# Point mutations in an antibody Fv directed at an XRE-family helix-turn-helix domain

The surface covered by the binder joins one face of the target's first helix to its C-terminal segment, forming a hydrophobic patch bordered by charged residues. The target is the XRE-family helix-turn-helix domain of a DNA-binding transcriptional regulator from Prosthecobacter, and the binder is an antibody Fv. All structures and binding changes described here are computed predictions, and none is a laboratory measurement.

Target sequence: MENPSQIDPRERAIVLALKAERERQGISAAQLAREIKISRNTIPNLERNEARPTLWVLLKICDGLKINLKELM

Starting Fv: VH: QVQLVQSGAEVKKPGSSVKVSCKASGYSLSRAIISWVRQAPGQGLEWMGRILPVLGEINYAQKFQGRVTITADKSTSTAYMELSSLRSEDTAVYYCARGKVAHIYNIRLGYWGQGTTVTVSS VL: QSVLTQPPSASGTPGQRVTISCSGSSSNIGSNDVNWYQQLPGTAPKLLIYDNSNRYRGVPDRFSGSKSGTSASLAISGLQSEDEADYYCAAWDSSLNAGVFGGGIKLTVL

A model of the two together, with the target as the first chain:
């Protein structure tokens, strides 16, 4: 995990809001990754703060969860 | 449509506490920043604090530090503001207002509750 | 005292242009976006201008906002009687780690 003083909290807040929505829908990280055709490790790594998201990945997750990224920003 | 519904008016004695609720419908608290703003009779808007539930981050205005507690219950989509050691000067309308989860450095509050009147008198 | 300074009142007549100011510092307006709120008597505030200059949905185009340095302005052209309200500027203050409002300005339409 990166030094907390260097992490923009907006990025982490977006990832965790997407995690909460995935959990609300009852979809596992592995199932979501399969449905949106990304690596099975991508979502777990983001949620565990072991990787930083790209905009492309955030949009793919939003597509799979059927929400608009605008709802978060 | 997003809606914030607050608990009803309260009359309190000096020295007591009040806990105002703010229930979000049509919107998950995991996507929100919930801010609390009060307005004494004939006075301006006063920012009290806010909570970002997804990060567990809370900020209070210095004036209220030590007397205000802001919490959120994601399972009921409800935020709370509790103000303790009430005085007559705390008589005000208390509003909750909602911003988006990424508006951490921005007081962009697109949705407001209807307000809760708290009267502090003996 | 409000961290953001606004004059306490302003007035105008229908059809005129009125400009409402808001002064802050480098830790708030200088570093962060300004939002403006309109409050009609007996009602909750409503967002009017966000991120310095963008009109919120449903806001007439006679309302406009701008920011320069540590100051912000709200302009109302073609003033109408329904514009009589209180107006507040707001911003995040990075040194206080808190939101701040201006003291509000009562706009009277004569």
């Amino acid at each position: 995990m990166e030094n907390p003083s260097q992490i923009d909290p907006r990025e982490r807040a977006i990832v965790l809001a997407l995690k909460a929505e995935r959990e609300r829908q009852g979809i596992s990280a592995a199932q979501l990754a399969r449905e949106i055709k990304i690596s099975r490790n991508t979502i777990p790594n983001l949620e565990r703060n072991e990787a930083r998201p790209t905009l492309w990945v955030l949009l793919k997750i939003c597509d799979g969860l059927k929400i608009n990224l605008k709802e978060l920003m | 449509q997003v809606q914030l519904v607050q608990s009803g008016a309260e009359v309190k004695k000096p020295g007591s506490s009040v806990k105002v609720s703010c229930k979000a419908s049509g919107y998950s608290l995991s996507r929100a920043i919930i801010s609390w703003v009060r307005q004494a009779p004939g006075q301006g808007l006063e920012w009290m604090g806010r909570i970002l539930p997804v990060l567990g981050e809370i900020n209070y205005a210095q004036k209220f530090q030590g007397r205000v507690t802001i919490t959120a219950d994601k399972s009921t989509s409800t935020a709370y503001m509790e103000l303790s050691s009430l005085r007559s000067e705390d008589t005000a309308v208390y509003y909750c207002a909602r911003g988006k989860v990424a508006h951490i450095y921005n007081i962009r509050l697109g949705y407001w509750g209807q307000g809760t009147t708290v009267t502090v008198s003996s | 005292q409000s961290v953001l300074t606004q004059p306490p009142s302003a007035s105008g007549t229908p059809g005129q242009r009125v400009t409402i100011s808001c002064s802050g510092s480098s830790s708030n307006i200088g570093s962060n976006d300004v939002n403006w709120y309109q409050q009609l008597p007996g009602t909750a505030p409503k967002l009017l201008i966000y991120d310095n200059s963008n009109r919120y949905r449903g806001v007439p185009d006679r309302f406009s906002g701008s920011k320069s340095g540590t100051s912000a302005s709200l302009a109302i052209s073609g003033l109408q009687s329904e514009d009589e309200a209180d107006y507040y500027c707001a911003a995040w203050d990075s040194s206080l780690n808190a939101g701040v409002f201006g003291g509000g300005i009562k706009l009277t339409v004569l």

Binder residues carry the prefix H: or L: for the heavy or light chain, and target residues have no prefix. Numbering runs sequentially along each chain and follows no antibody convention. Each candidate adds one mutation to the working design, meaning the best design so far, and is compared with it.

In the starting model, CDR-H3 stretches from P9 and R10 to the terminal L72 and M73. CDR-H2 lies against R12, A13 and L16, while CDR-H1 reaches E21, E71 and L72.

## CDR-L1 and the start of CDR-H3

The first candidate, L:D33Y, replaces a CDR-L1 aspartate that has no persistent contact with the target. Predicted affinity goes up, and the mutation enters the working design. The tyrosine makes no persistent contact either, so direct interactions do not explain the gain.

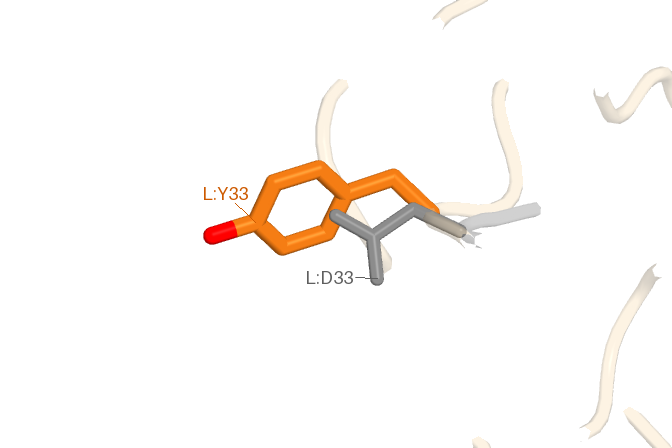
Close-up of L:D33Y, with the old side chain gray and the new one orange; target residues, blue in these views, are too distant to appear here. Dashes in these pictures mark polar contacts in a single prediction; the text goes by what most predictions agree on, which may be fewer bonds.

H:V101D puts a carboxylate in place of a CDR-H3 valine that rests against A13, A17 and L72. The modelled interface is plausibly far less stable, and the valine stays. The variant cannot be placed reliably on the target. A likely cause is the cost of stripping water from a charge among nonpolar side chains that offer it no partner.

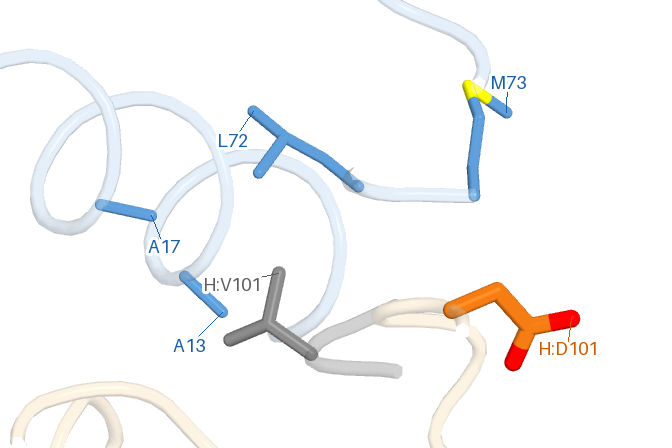
H:V101D superimposed on the working design's pose, with A13, A17, L72 and M73.

H:K100N shortens the neighbouring lysine, which hydrogen-bonds to the K70 backbone and lies along L72 and M73. In terms of predicted binding, this is a large step backward from the working design. No dependable binding geometry emerges. Asparagine can donate a hydrogen bond, but it is probably too short to reach K70 and cover the two hydrophobic residues.

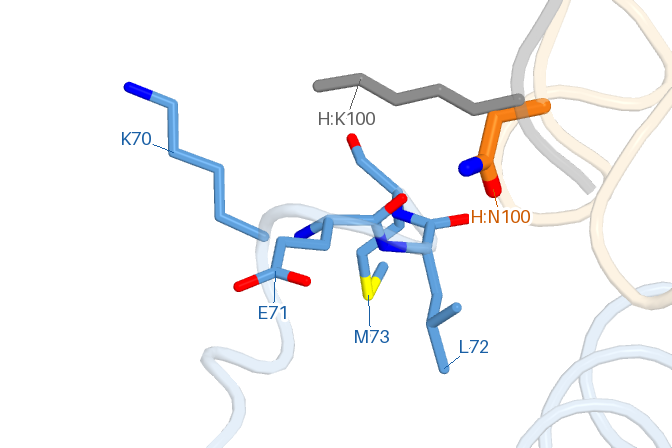
H:K100N superimposed on the working design's pose, with K70, E71, L72 and M73.

## CDR-H1 and the flanks of CDR-H3

H:R31W exchanges a CDR-H1 arginine that forms salt bridges with E21 and E71 and touches L72. The mutation is about neutral with respect to predicted affinity and is not carried forward. Tryptophan lies against A17, E21, I67, E71 and L72, and H:H103 gains a hydrogen bond to the M73 backbone. These additions may roughly offset the lost salt bridges.

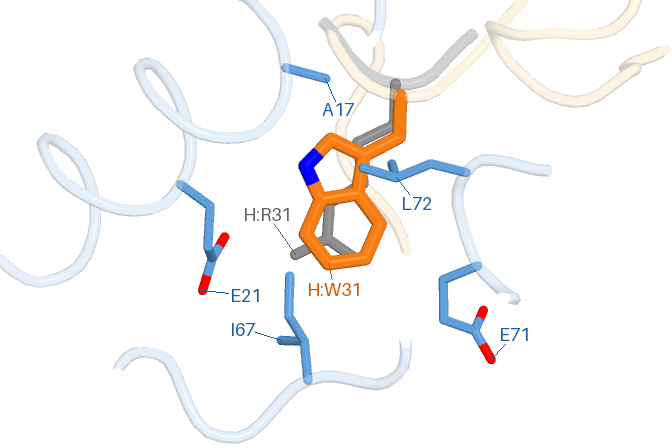
H:R31W with target residues A17, E21, I67, E71 and L72.

H:K100R keeps the positive charge of the lysine that spans K70, L72 and M73. With this mutation, modelled binding gets worse, and lysine is retained. Arginine preserves both the backbone hydrogen bond and the packing, and H:H103 again bonds to the M73 backbone. The contacts thus leave the loss unexplained, although the broader guanidinium group may fit less comfortably.

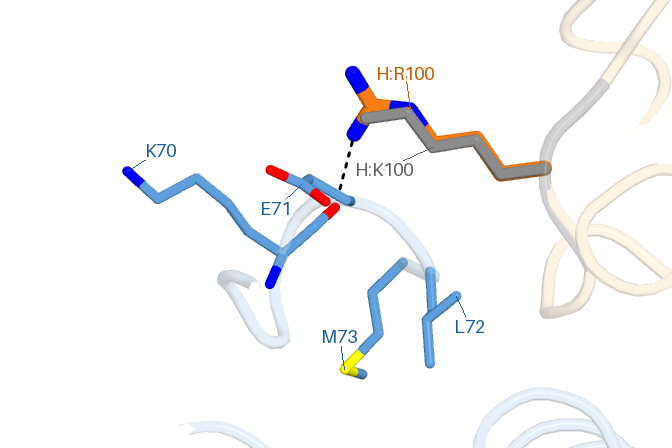
H:K100R with target residues K70, E71, L72 and M73.

Further along CDR-H3, H:Y105I replaces a tyrosine that leans on P9 and R10. Introducing it is expected to loosen binding, so the working design is unchanged. Isoleucine holds no lasting contact with the target, which suggests that hydrophobicity is insufficient here without the reach or flat face of the ring.

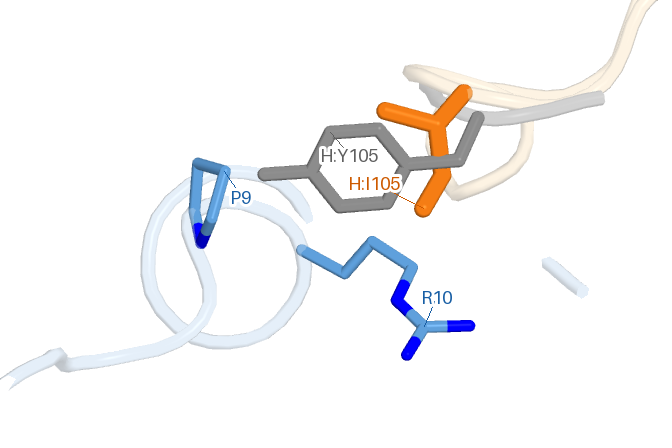
H:Y105I with target residues P9 and R10.

H:Y27N removes a CDR-H1 tyrosine that hydrogen-bonds to the E71 backbone in the working design. Computed affinity is essentially flat, and the tyrosine remains. Asparagine does not engage the target consistently, so the lost bond appears to contribute little.

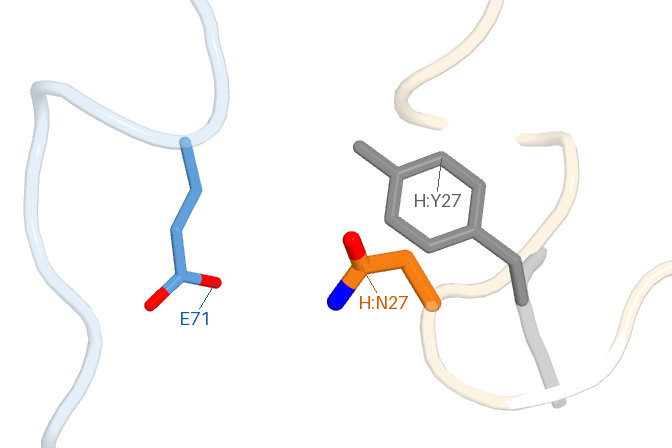
H:Y27N with target residue E71.

## CDR-H2 and the middle of CDR-H3

H:L52D introduces a charge at a CDR-H2 leucine that only grazes A13. The predicted interface is plausibly much less stable, and the candidate is set aside. No well-defined complex is obtained. So slight a contact hardly accounts for so large a loss; the leucine may instead support the binding loops, or its surroundings may tolerate a charge poorly.

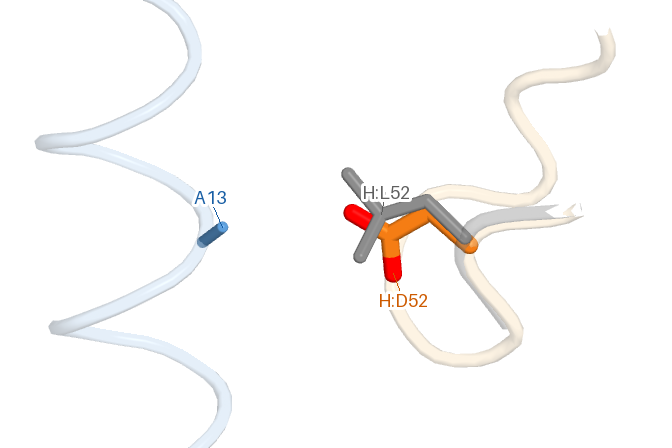
H:L52D superimposed on the working design's pose, with A13.

H:V54A trims a CDR-H2 valine seated against A13 and L16. For computed binding, this is a major setback relative to the working design, which keeps its valine. The variant's position on the target is uncertain. Alanine presumably leaves unfilled the space that the valine's methyl groups occupy beside the small A13.

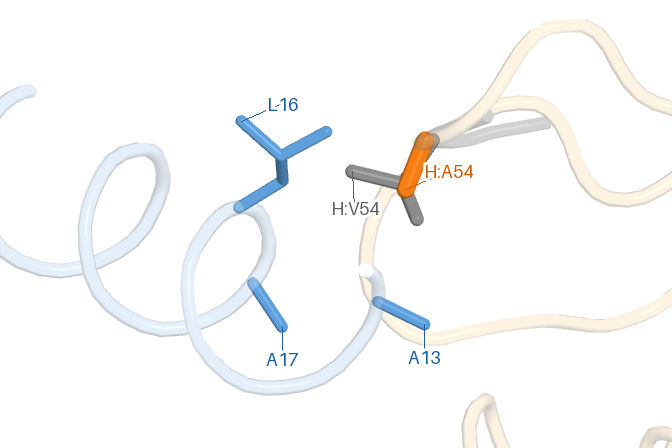
H:V54A with target residues A13, L16 and A17.

H:H103Q alters a CDR-H3 histidine that makes only marginal contact with M73. The mutation greatly enhances predicted affinity and joins L:D33Y in the working design. Glutamine lies against M73 and hydrogen-bonds to its backbone, while H:V101 loses contact with A13. The flexible amide may suit the end of the target chain better than a rigid ring does. The hydrogen bond is unlikely to be the whole explanation, because histidine also forms one in the H:R31W and H:K100R candidates with no net benefit.

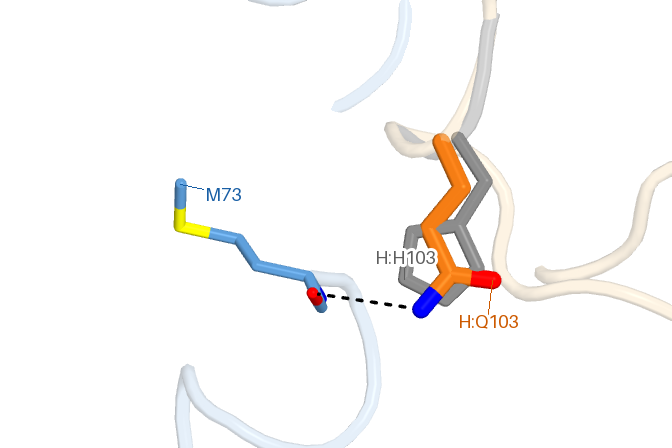
H:H103Q with target residue M73.

H:G56D adds an acidic side chain at a CDR-H2 glycine with no regular target contact. Here, predicted binding stays about where it was, and the mutation is not adopted. Aspartate likewise finds no steady partner on the target, consistent with a position outside the binding surface.

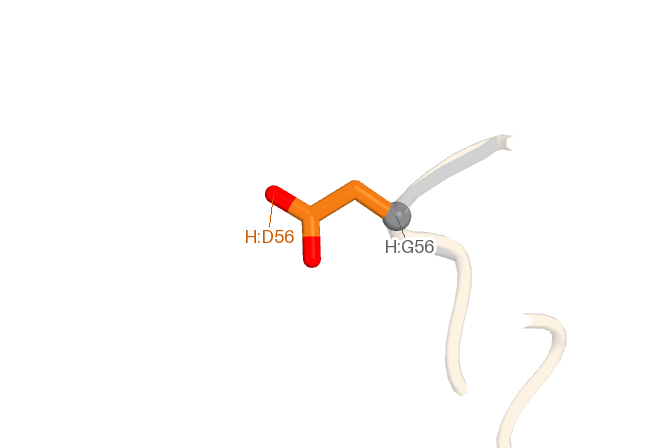
H:G56D, with no target residue near enough to be shown.

H:V54F enlarges the valine that meets A13 and L16. If it is introduced, much looser binding is predicted, so valine is again retained. Phenylalanine keeps A13 but loses L16, while H:L55 parts from R12 and H:Y105 from R10. New contacts, between H:V101 and A17 and through a hydrogen bond from H:R108 to the M73 backbone, evidently do not compensate. Together with the alanine result, this suggests a closely sized space in which a ring displaces neighbouring contacts.

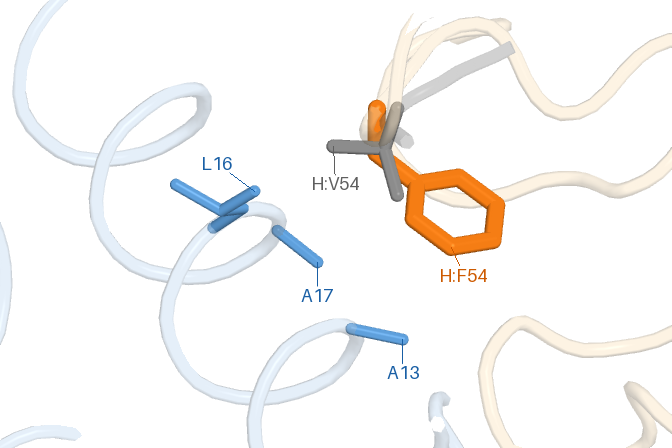
H:V54F with target residues A13, L16 and A17.

H:L52I swaps a CDR-H2 leucine, now without sustained target contact, for its β-branched isomer. Predicted affinity rises, and the mutation is carried forward. Isoleucine also lacks sustained contact, but H:V101 regains A13 and H:Q103 ceases to pack against M73. The benefit is probably indirect: unlike aspartate, isoleucine keeps the position nonpolar, and its shape may adjust how the loops sit.

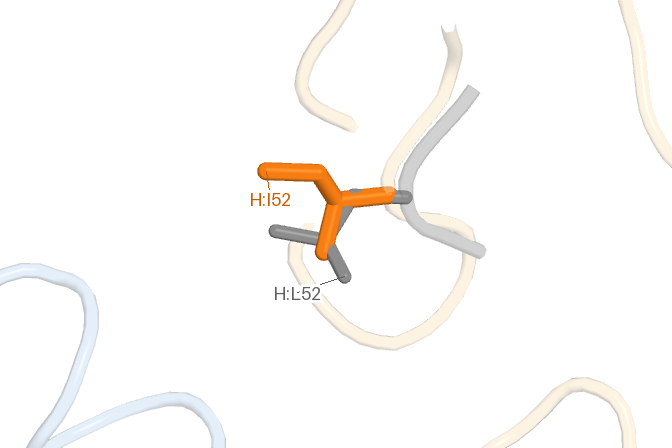
H:L52I, with no target residue close enough to be drawn.

## CDR-L2 and the rim of the hydrophobic patch

L:Y56P replaces a CDR-L2 tyrosine that forms no stable contact with the target. The modelled interface is plausibly about as stable as before, and the tyrosine is kept. Proline makes no stable contact either, and its backbone restriction seems to matter little to an interface built by the heavy chain.

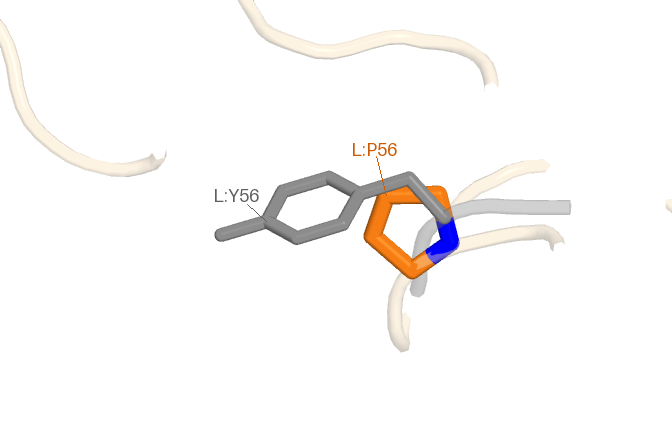
L:Y56P, with no target residue within drawing distance.

H:L55F places a ring at the CDR-H2 leucine that covers R12 and A13. In terms of expected binding, it is a step back from the working design and is dropped. Phenylalanine keeps both contacts and adds L16, but H:V54 loses A13. The larger side chain may gain its extra contact by disturbing the closely fitted valine next door.

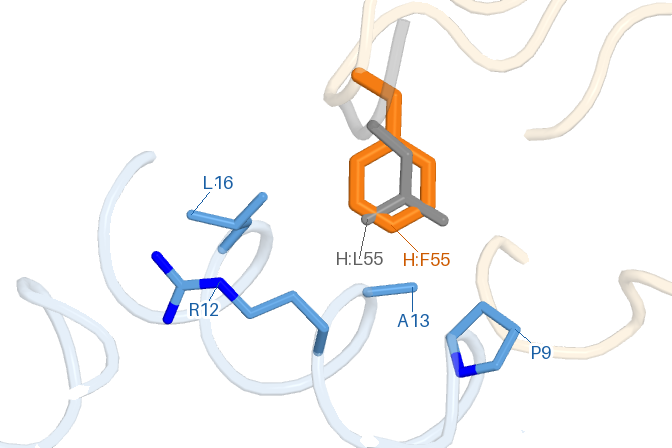
H:L55F with target residues P9, R12, A13 and L16.

H:K100Y changes the CDR-H3 lysine, which at this stage bonds to the K70 backbone and runs along E71, L72 and M73. The mutation reduces predicted affinity and is not retained. Tyrosine preserves the packing but loses the bond to K70, while H:Q103 gains one to the M73 backbone. Loss of the K70 bond or of the charge may contribute. Since arginine keeps both and also fares worse, the slender shape of lysine probably matters too.

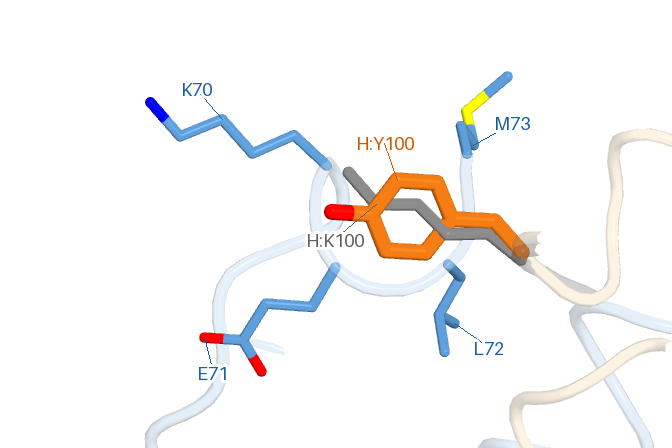
H:K100Y with target residues K70, E71, L72 and M73.

## The assembled interface

The best design overall is L:D33Y + H:H103Q + H:L52I. It is predicted to bind far better than the starting Fv, and its interface is modelled with confidence.

Final Fv: VH: QVQLVQSGAEVKKPGSSVKVSCKASGYSLSRAIISWVRQAPGQGLEWMGRIIPVLGEINYAQKFQGRVTITADKSTSTAYMELSSLRSEDTAVYYCARGKVAQIYNIRLGYWGQGTTVTVSS VL: QSVLTQPPSASGTPGQRVTISCSGSSSNIGSNYVNWYQQLPGTAPKLLIYDNSNRYRGVPDRFSGSKSGTSASLAISGLQSEDEADYYCAAWDSSLNAGVFGGGIKLTVL

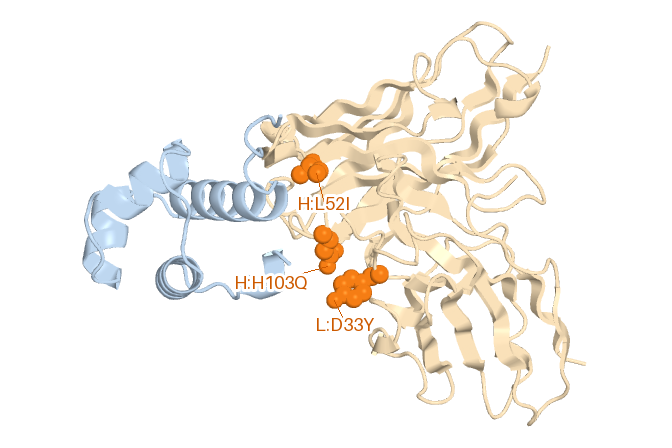
The whole final complex, with the target pale blue, the binder pale orange and the side chains that differ from the start shown as orange spheres.

The predictions favor tyrosine at L:33, isoleucine at H:52 and, most strongly, glutamine at H:103. None is among the principal contacts of the final model, so they may act by supporting the residues that are.

For the interface itself, the predictions favor closely fitted aliphatic side chains over the target's hydrophobic patch: H:V54 on A13 and L16, H:L55 on R12 and A13, and H:V101 on A13 and L72. On either side, they favor lysine at H:100, reaching the K70 backbone across the C-terminal residues, and tyrosine over isoleucine at H:105, beside R10. H:A102 meets I14 and M73 and shares a backbone hydrogen bond with L72, and H:I104 covers P9 and R10, but neither is varied here. At H:31, an arginine paired with E21 and E71 and a broadly packed tryptophan serve about equally well.

The mutations tried at H:27, H:56 and L:56 make little predicted difference. What the predictions disfavor is aspartate at H:52 or H:101, a side chain smaller or much larger than valine at H:54, added aromatic bulk at H:55, and a shorter or bulkier replacement for the lysine at H:100.